Residue replacements in a minibinder against an Aeromicrobium AbiEi domain protein

The target is the AbiEi antitoxin C-terminal domain-containing protein from Aeromicrobium.

Target sequence: MTRVPLDMTQAPLRTVRPKDLAEIYANPRAEIARMVEQGAVTRLAYGYFIVTPDDQGDGWKPTIETAAAGIAAAIFGQRNMVLMGVTAARVHLAIPRAIGVAVIAAPRQHRPVKLEDGGKVRFVARDVDGLDARLETLETGQALVTTPEQTLLDLAKRPDLGDLATEAHAAVRNLAGRADWEKLTRLAHRQRARAALEQIEALR

Starting minibinder sequence: FDVDAEDRAKTRSFGLYDFDSVLARARSGSAEALEFLERMYEGLRRNNPEFRRSLWLRALFEFGIREGRRARRRAARRR

Computed backbone of the complex, before any changes:
């Protein structure tokens, strides 16, 4: 017997809100609560739930980037959100330890979402289609993540955005060592981010 | 990795009626499917403004190409 319905396993990044199940359940919250007790579903935040991966137990703790990507996909759709800033830096392995803030580029403002474990997800309204980003594999599927070059510019311009300025500066140094500098220069020119580029160059 | 109905509709508007199949074959290591994705991506990127405006569609093709190249490298190492 399948422990969760296909509607949940086929949801973008396996993440749902109770209202996303209204067509199959009269009381989605009660059904989700049962699945959480069974260890088949993990609560990310108030009103956001993710299917626990088949190779994990009921003690699974998703990474903050997995949690943030799932929440953003449930709100905006998988194609309309991009992991950025310190979150993208974590995906690129430029911040080696867990962090308590995730930053998501989205097409419109949304208030921060407080995570079950005490962290939070912040949203930045921007032109998503204009970002330099690619699909990266997370624990629960693929999400758009800013490239190392776009991440560099974003971190240099707003190192405080994820409440982790020291980590942001360290990540800039790490990413600068492996960036495509011609691409970075073209992005900086197109985005009118010359000051950010000069700051990145000074840190090499 | 899921190709949804919106993705299928958009790729059909570009003249690609079996994108799901091509993507799956490339990810399984087909050199022919990979070459097709590469040529289609290059042509769309060069000649189709709607494609260029969509981060998601560009990222989808780029991911398929990257996965296909990875699958080809894995097959080569087994021999």
């Amino acid at each position: 017997m399948t422990r969760v319905p296909l509607d949940m396993t086929q949801a973008p990044l396996r993440t749902v809100r109770p209202k996303d199940l209204a067509e199959i359940y009269a009381n989605p919250r009660a059904e989700i609560a049962r699945m959480v007790e069974q260890g088949a579903v993990t609560r990310l935040a108030y009103g956001y739930f993710i299917v626990t991966p088949d190779d994990q137990g009921d003690g699974w703790k998703p990474t903050i980037e997995t949690a943030a990507a799932g929440i953003a996909a449930a709100i905006f759709g998988q194609r309309n959100m991009v992991l950025m800033g310190v979150t993208a830096a974590r995906v690129h392995l430029a911040i080696p330890r867990a962090i308590g803030v995730a930053v998501i580029a989205a097409p419109r403002q949304h208030r921060p979402v407080k995570l079950e474990d005490g962290g939070k997800v912040r949203f930045v309204a921007r032109d998503v289609d204009g970002l330099d980003a690619r699909l990266e594999t997370l624990e629960t599927g693929q999400a758009l993540v800013t490239t190392p070059e776009q991440t560099l510019l974003d971190l240099a311009k707003r190192p405080d955005l994820g409440d982790l300025a020291t980590e942001a500066h360290a990540a800039v140094r790490n990413l600068a060592g492996r960036a495509d500098w011609e691409k970075l220069t073209r992005l900086a020119h197109r985005q009118r981010a010359r000051a950010a580029l000069e700051q990145i160059e000074a840190l090499r | 990795f899921d190709v949804d109905a919106e993705d299928r509709a958009k790729t059909r508007s570009f003249g690609l009626y079996d994108f799901d199949s091509v993507l799956a074959r490339a990810r399984s290591g087909s050199a022919e499917a990979l070459e097709f994705l590469e040529r289609m991506y290059e042509g769309l990127r060069r000649n189709n403004p709607e494609f260029r405006r969509s981060l998601w569609l560009r990222a989808l093709f780029e991911f398929g190409i990257r996965e296909g190249r990875r699958a080809r490298r894995r097959a080569a190492r087994r021999r």

All structures and binding outcomes described here come from computation rather than experiment.

With the starting design as the reference, the binder variant L55K+L60V+F63H is predicted to diminish binding. Binder L55, in helix 5, rests against target V128, D129, A133 and L144, whereas lysine makes only a hydrogen bond to the D129 backbone. Binder V60 grazes target L135 as leucine does, and H63 keeps the phenylalanine's contacts with target L135 and Q142 while adding a hydrogen bond to T137. Elsewhere, binder R66 gains packing against target R134 and a salt bridge to E136, but binder E6 loses its hold on target R79. Placing a charge on a largely nonpolar patch at position 55 is a plausible cause, although the replacements are not separated.

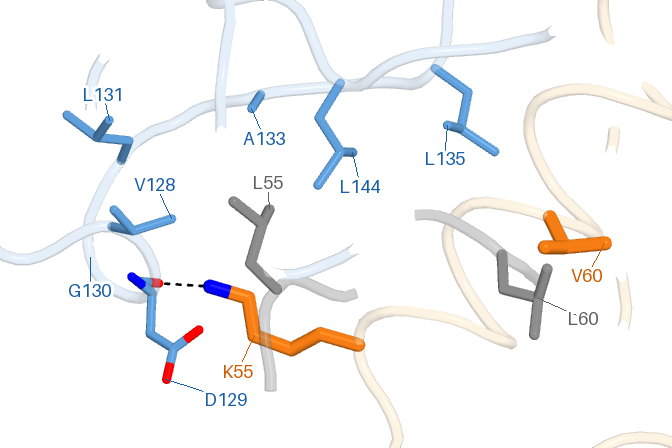
L55K+L60V is shown with target V128, D129, A133, L135 and L144, with old side chains in gray, new ones in orange and target residues in blue. Each close-up shows one of several predicted models, with close polar atoms joined by dashes; a bond that most other predictions lack is treated as absent in the text.

E6R+S54N is predicted to diminish binding sharply. In the reference, binder D4, E6 and D7 each form a salt bridge with target R79. Arginine at position 6 still lies against R79, but now sets one positive charge beside another. Binder N54 loses the serine's marginal contact with target D129, and the hydrogen bond from the binder L55 backbone to D129 also disappears. Both charge repulsion and a disturbed entry into helix 5 may contribute.

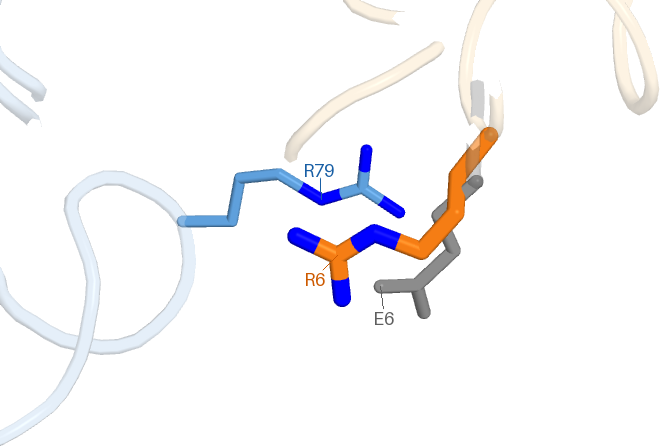
E6R is shown beside target R79.

For F1S+R53L+L60K, binding is predicted to be greatly diminished. In the reference, the binder's N-terminal F1 lies against target L135 and Q142, while binder R53 and L60 only brush target D129 and L135, respectively. The variant cannot be placed reliably on the target, so its contacts are unknown. Removing an aromatic ring and adding a charge near nonpolar L135 could both be unfavorable, but no single replacement can be blamed.

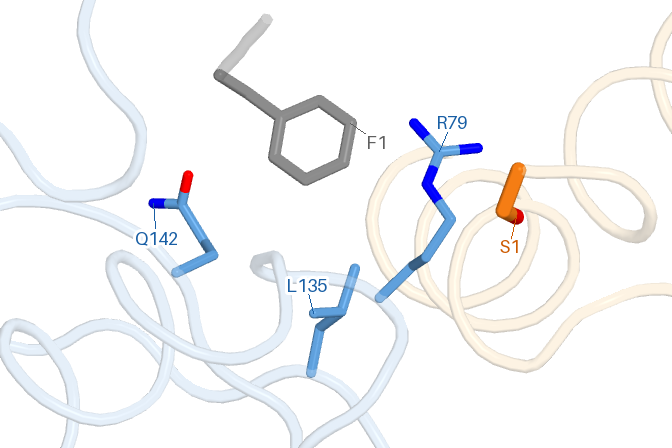
F1S is shown with target R79, L135 and Q142, with the variant overlaid on the reference pose.

The single replacement R12I is predicted to diminish binding strongly. Binder R12 sits in helix 1 without a persistent target contact, and the variant has no dependable bound arrangement, so contacts do not explain the result. One possibility is that arginine helps maintain the helix that presents binder E6 and D7 to the target.

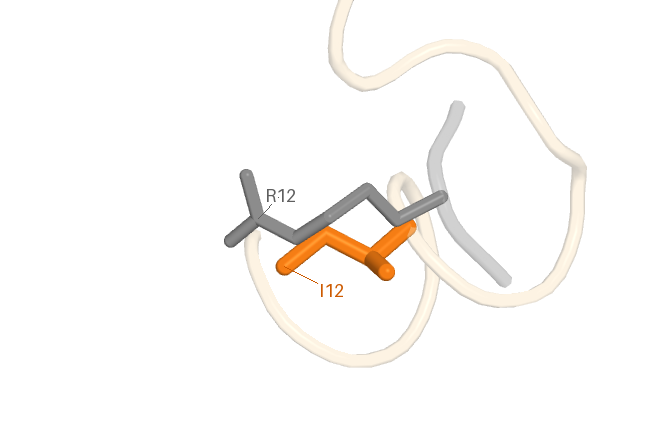
R12I is shown overlaid on the reference pose, with no target residue near enough to draw.

D4E+L55M is predicted to diminish binding by a wide margin. Binder D4, in the N-terminal loop, pairs with target R79 in the reference, and binder L55 covers the patch around target V128 and L144. The variant's position on the target is uncertain. Both replacements preserve chemical character while lengthening the side chain, which suggests that shape matters at one or both sites.

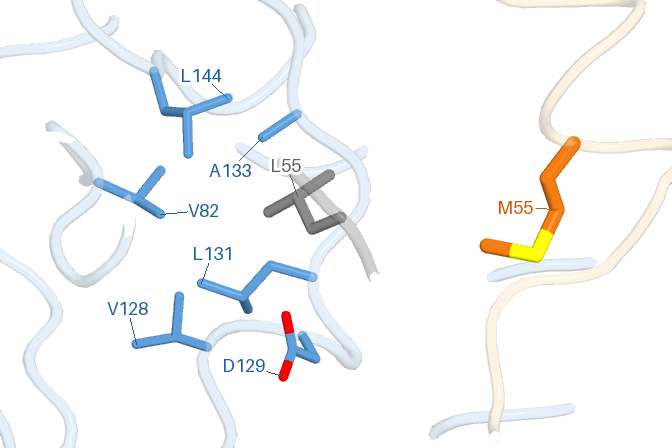
L55M is shown on the reference pose with target V82, V128, D129, L131, A133 and L144.

F1I+T11I is predicted to boost binding, and this variant becomes the reference. Isoleucine at binder position 1 stays against target Q142 but lacks the phenylalanine's contact with L135. Binder position 11, in helix 1, has no lasting target contact as either residue, and binder E6 stops packing against target R79 while retaining its salt bridge. These changes offer no clear reason for the gain. Isoleucine generally suits a helix better than threonine and might steady helix 1, but its effect is not isolated.

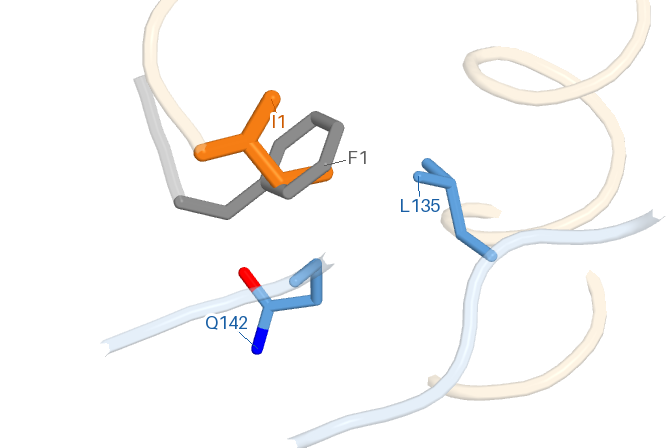
F1I is shown with target L135 and Q142.

With R45L, the prediction is a boost in binding, and the replacement joins F1I+T11I in the reference. Neither arginine nor leucine at this position in binder helix 3 engages the target consistently. The gain belongs to this replacement alone but is presumably indirect, perhaps arising from better packing within the binder.

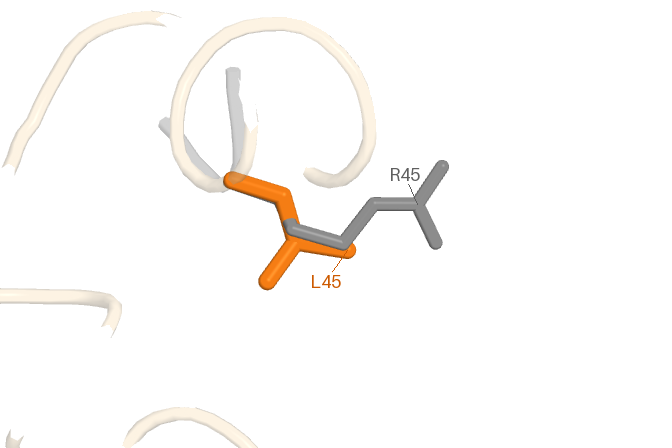
R45L is shown with no target residue in drawing range.

L55V+A59S+R66D is predicted to diminish binding substantially. Binder V55 touches the same target residues as leucine, and S59 remains against target L135. Binder D66 turns a like-charge encounter with target R134 into a salt bridge, and binder E62 also gains packing and a salt bridge with R134. However, the arginine's hydrogen bond to the target L135 backbone is lost. That loss, a shorter side chain at 55 or a polar hydroxyl against L135 may outweigh the improved charge pairing.

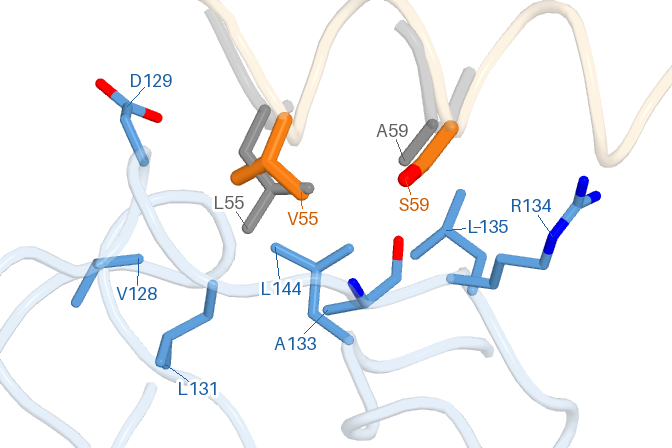
L55V+A59S is shown with target V128, D129, A133, R134, L135 and L144.

In L55V+W56Q, predicted binding is severely diminished. Binder W56 spans target Q78, R79, L135 and L144, whereas glutamine reaches only R79, and binder V55 here loses target A133. The backbone hydrogen bond from binder I1 to target Q142 also goes. Binder R58 gains a hydrogen bond to the target L131 backbone, and binder A59 and L60 settle against target R134 and L135, respectively, without making up the difference. Losing the broad indole ring is probably costly, although L55V, shared with the preceding variant, may also be responsible.

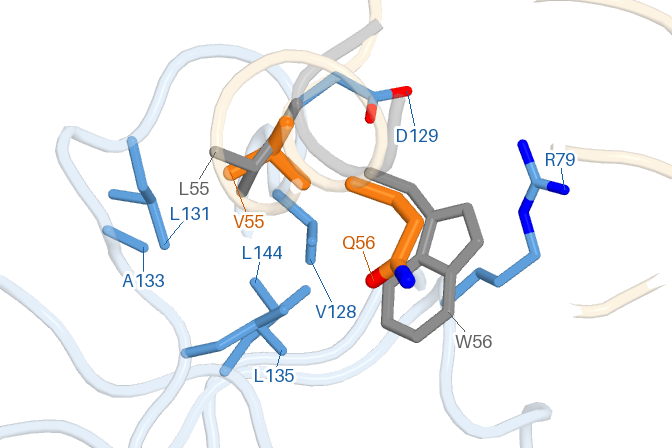
L55V+W56Q is shown with target R79, V128, D129, A133, L135 and L144.

L55A on its own is predicted to diminish binding greatly. Alanine keeps the backbone hydrogen bond and packing with target D129 but no longer reaches V128, A133 or L144. New contacts from binder R58 to the target L131 backbone and from binder A59 to target R134 do not compensate. Because the hydrogen bond survives, this variant points to the leucine's nonpolar bulk as an important part of the interface.

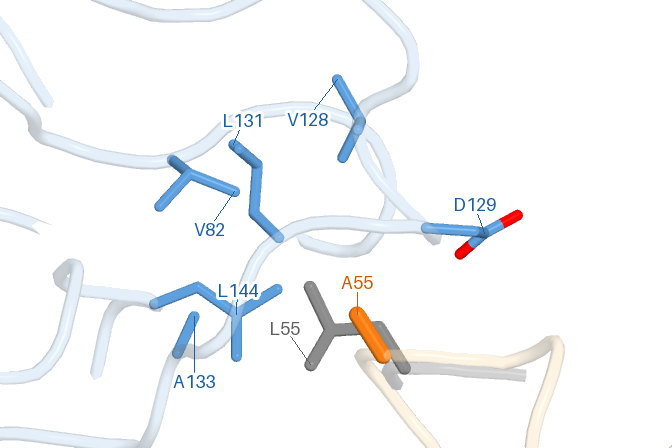
L55A is shown with target V82, V128, D129, L131, A133 and L144.

A59T is predicted to diminish binding steeply. The methyl group of binder A59 meets target L135, and threonine touches both L135 and L144. The added contact may reflect crowding rather than a better fit. Threonine also brings a hydroxyl to a nonpolar surface, and its branching close to the backbone is less favorable in a helix.

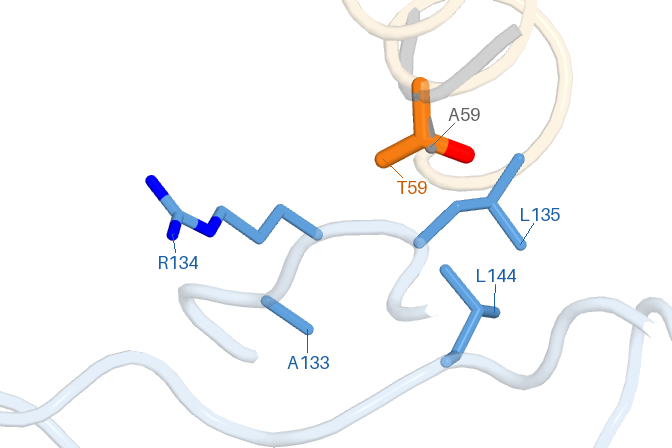
A59T is shown with target A133, R134, L135 and L144.

For A59G+E62Q, the prediction is diminished binding. Glycine at binder position 59 gives up most of the contact with target L135, while binder position 62 only skims target A133 as either residue. Glycine may leave a gap and loosen helix 5, though removing the charge at 62 could also matter. Together with A59T, this suggests that alanine is close to the size the site accommodates.

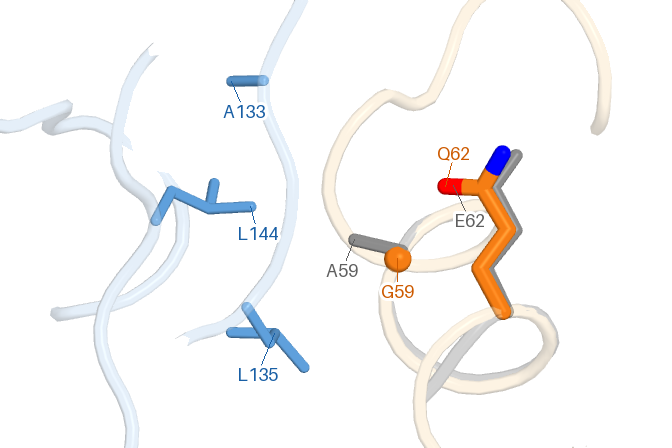
A59G+E62Q is shown with target A133, L135 and L144.

I1F+E35R+F36E is predicted to boost binding and becomes the reference, retaining T11I+R45L. The restored binder F1 lies against target Q142, without the isoleucine's backbone hydrogen bond and without regaining its original contact with L135. Binder positions 35 and 36, in helix 3, form no stable target contact before or after replacement. The contacts therefore leave the gain unexplained, and an effect on the binder's own fold or charge distribution is only a possibility.

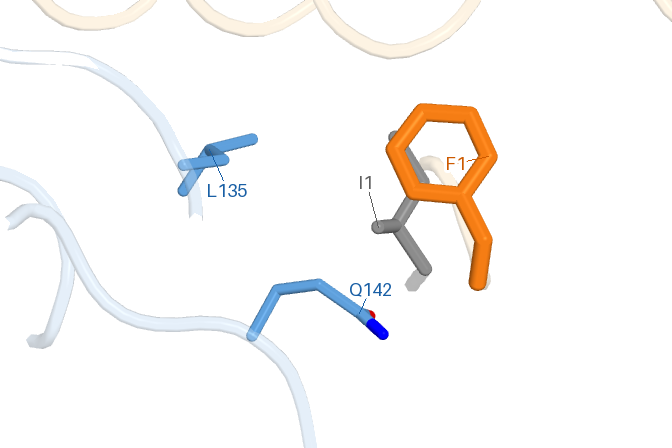
I1F is shown with target L135 and Q142.

F1R+A59K+L60D is predicted to diminish binding drastically. In the reference, binder F1 meets target Q142, A59 sits against target L135, and L60 is at the edge of contact with L135. No reliable complex emerges for the variant. All three replacements put charges in place of nonpolar side chains. A long lysine at 59 would be expected to fit poorly given the other results there, but its share cannot be separated.

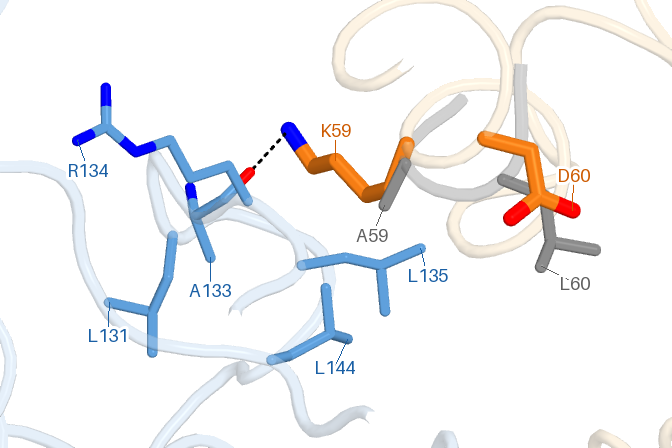
A59K+L60D is shown on the reference pose with target L131, A133, R134, L135 and L144.

R46A+A76R is predicted to leave binding essentially unchanged, and the reference is kept. Binder position 46 in helix 3 and position 76 near the end of helix 5 have no sustained target contact in either design, consistent with their tolerating this pair of replacements.

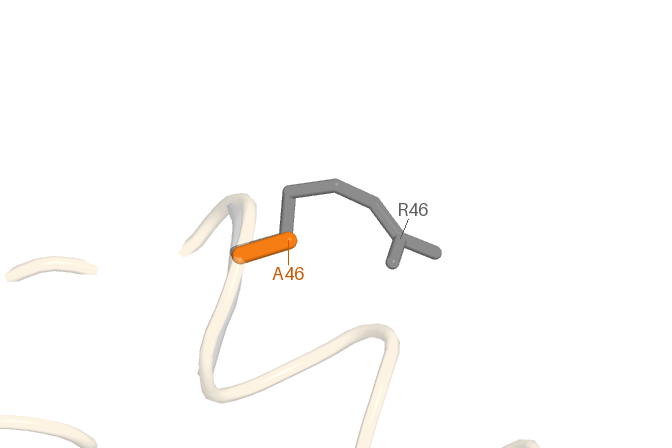
R46A is shown with no target residue close enough to appear.

The best design overall carries T11I+E35R+F36E+R45L relative to the start, with position 1 back at phenylalanine. Together these replacements are predicted to boost binding greatly, and the interface is modelled with confidence. None of them touches the target steadily, so their benefit appears to be indirect.

Final minibinder sequence: FDVDAEDRAKIRSFGLYDFDSVLARARSGSAEALRELERMYEGLLRNNPEFRRSLWLRALFEFGIREGRRARRRAARRR

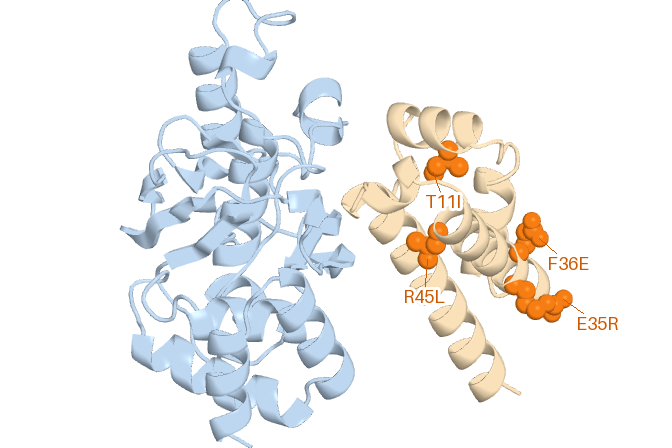
The whole final complex is shown with the target in pale blue, the binder in pale orange and side chains that differ from the start as orange spheres.

The predictions favor a binder that lays a nonpolar helix face across target V128, A133, L135 and L144. The clearest preferences are for leucine at binder position 55, whose backbone also bonds to target D129, and for small, nonpolar alanine at 59. With support only from combined replacements, they also favor a broad tryptophan at 56, phenylalanine at 63 against target L135 and Q142, a hydrophobic residue at 1 beside target Q142, and arginine at 66 bonding to the target L135 backbone. Acidic binder residues D4, E6 and D7 complete the interface around target R79. Changes away from the interface, notably R45L, can raise predicted binding, but binder R12 is best retained. The predictions argue against shrinking or charging position 55, reducing W56, adding bulk or polarity at 59, placing positive charge beside target R79, and accepting new salt bridges at the expense of the nonpolar fit.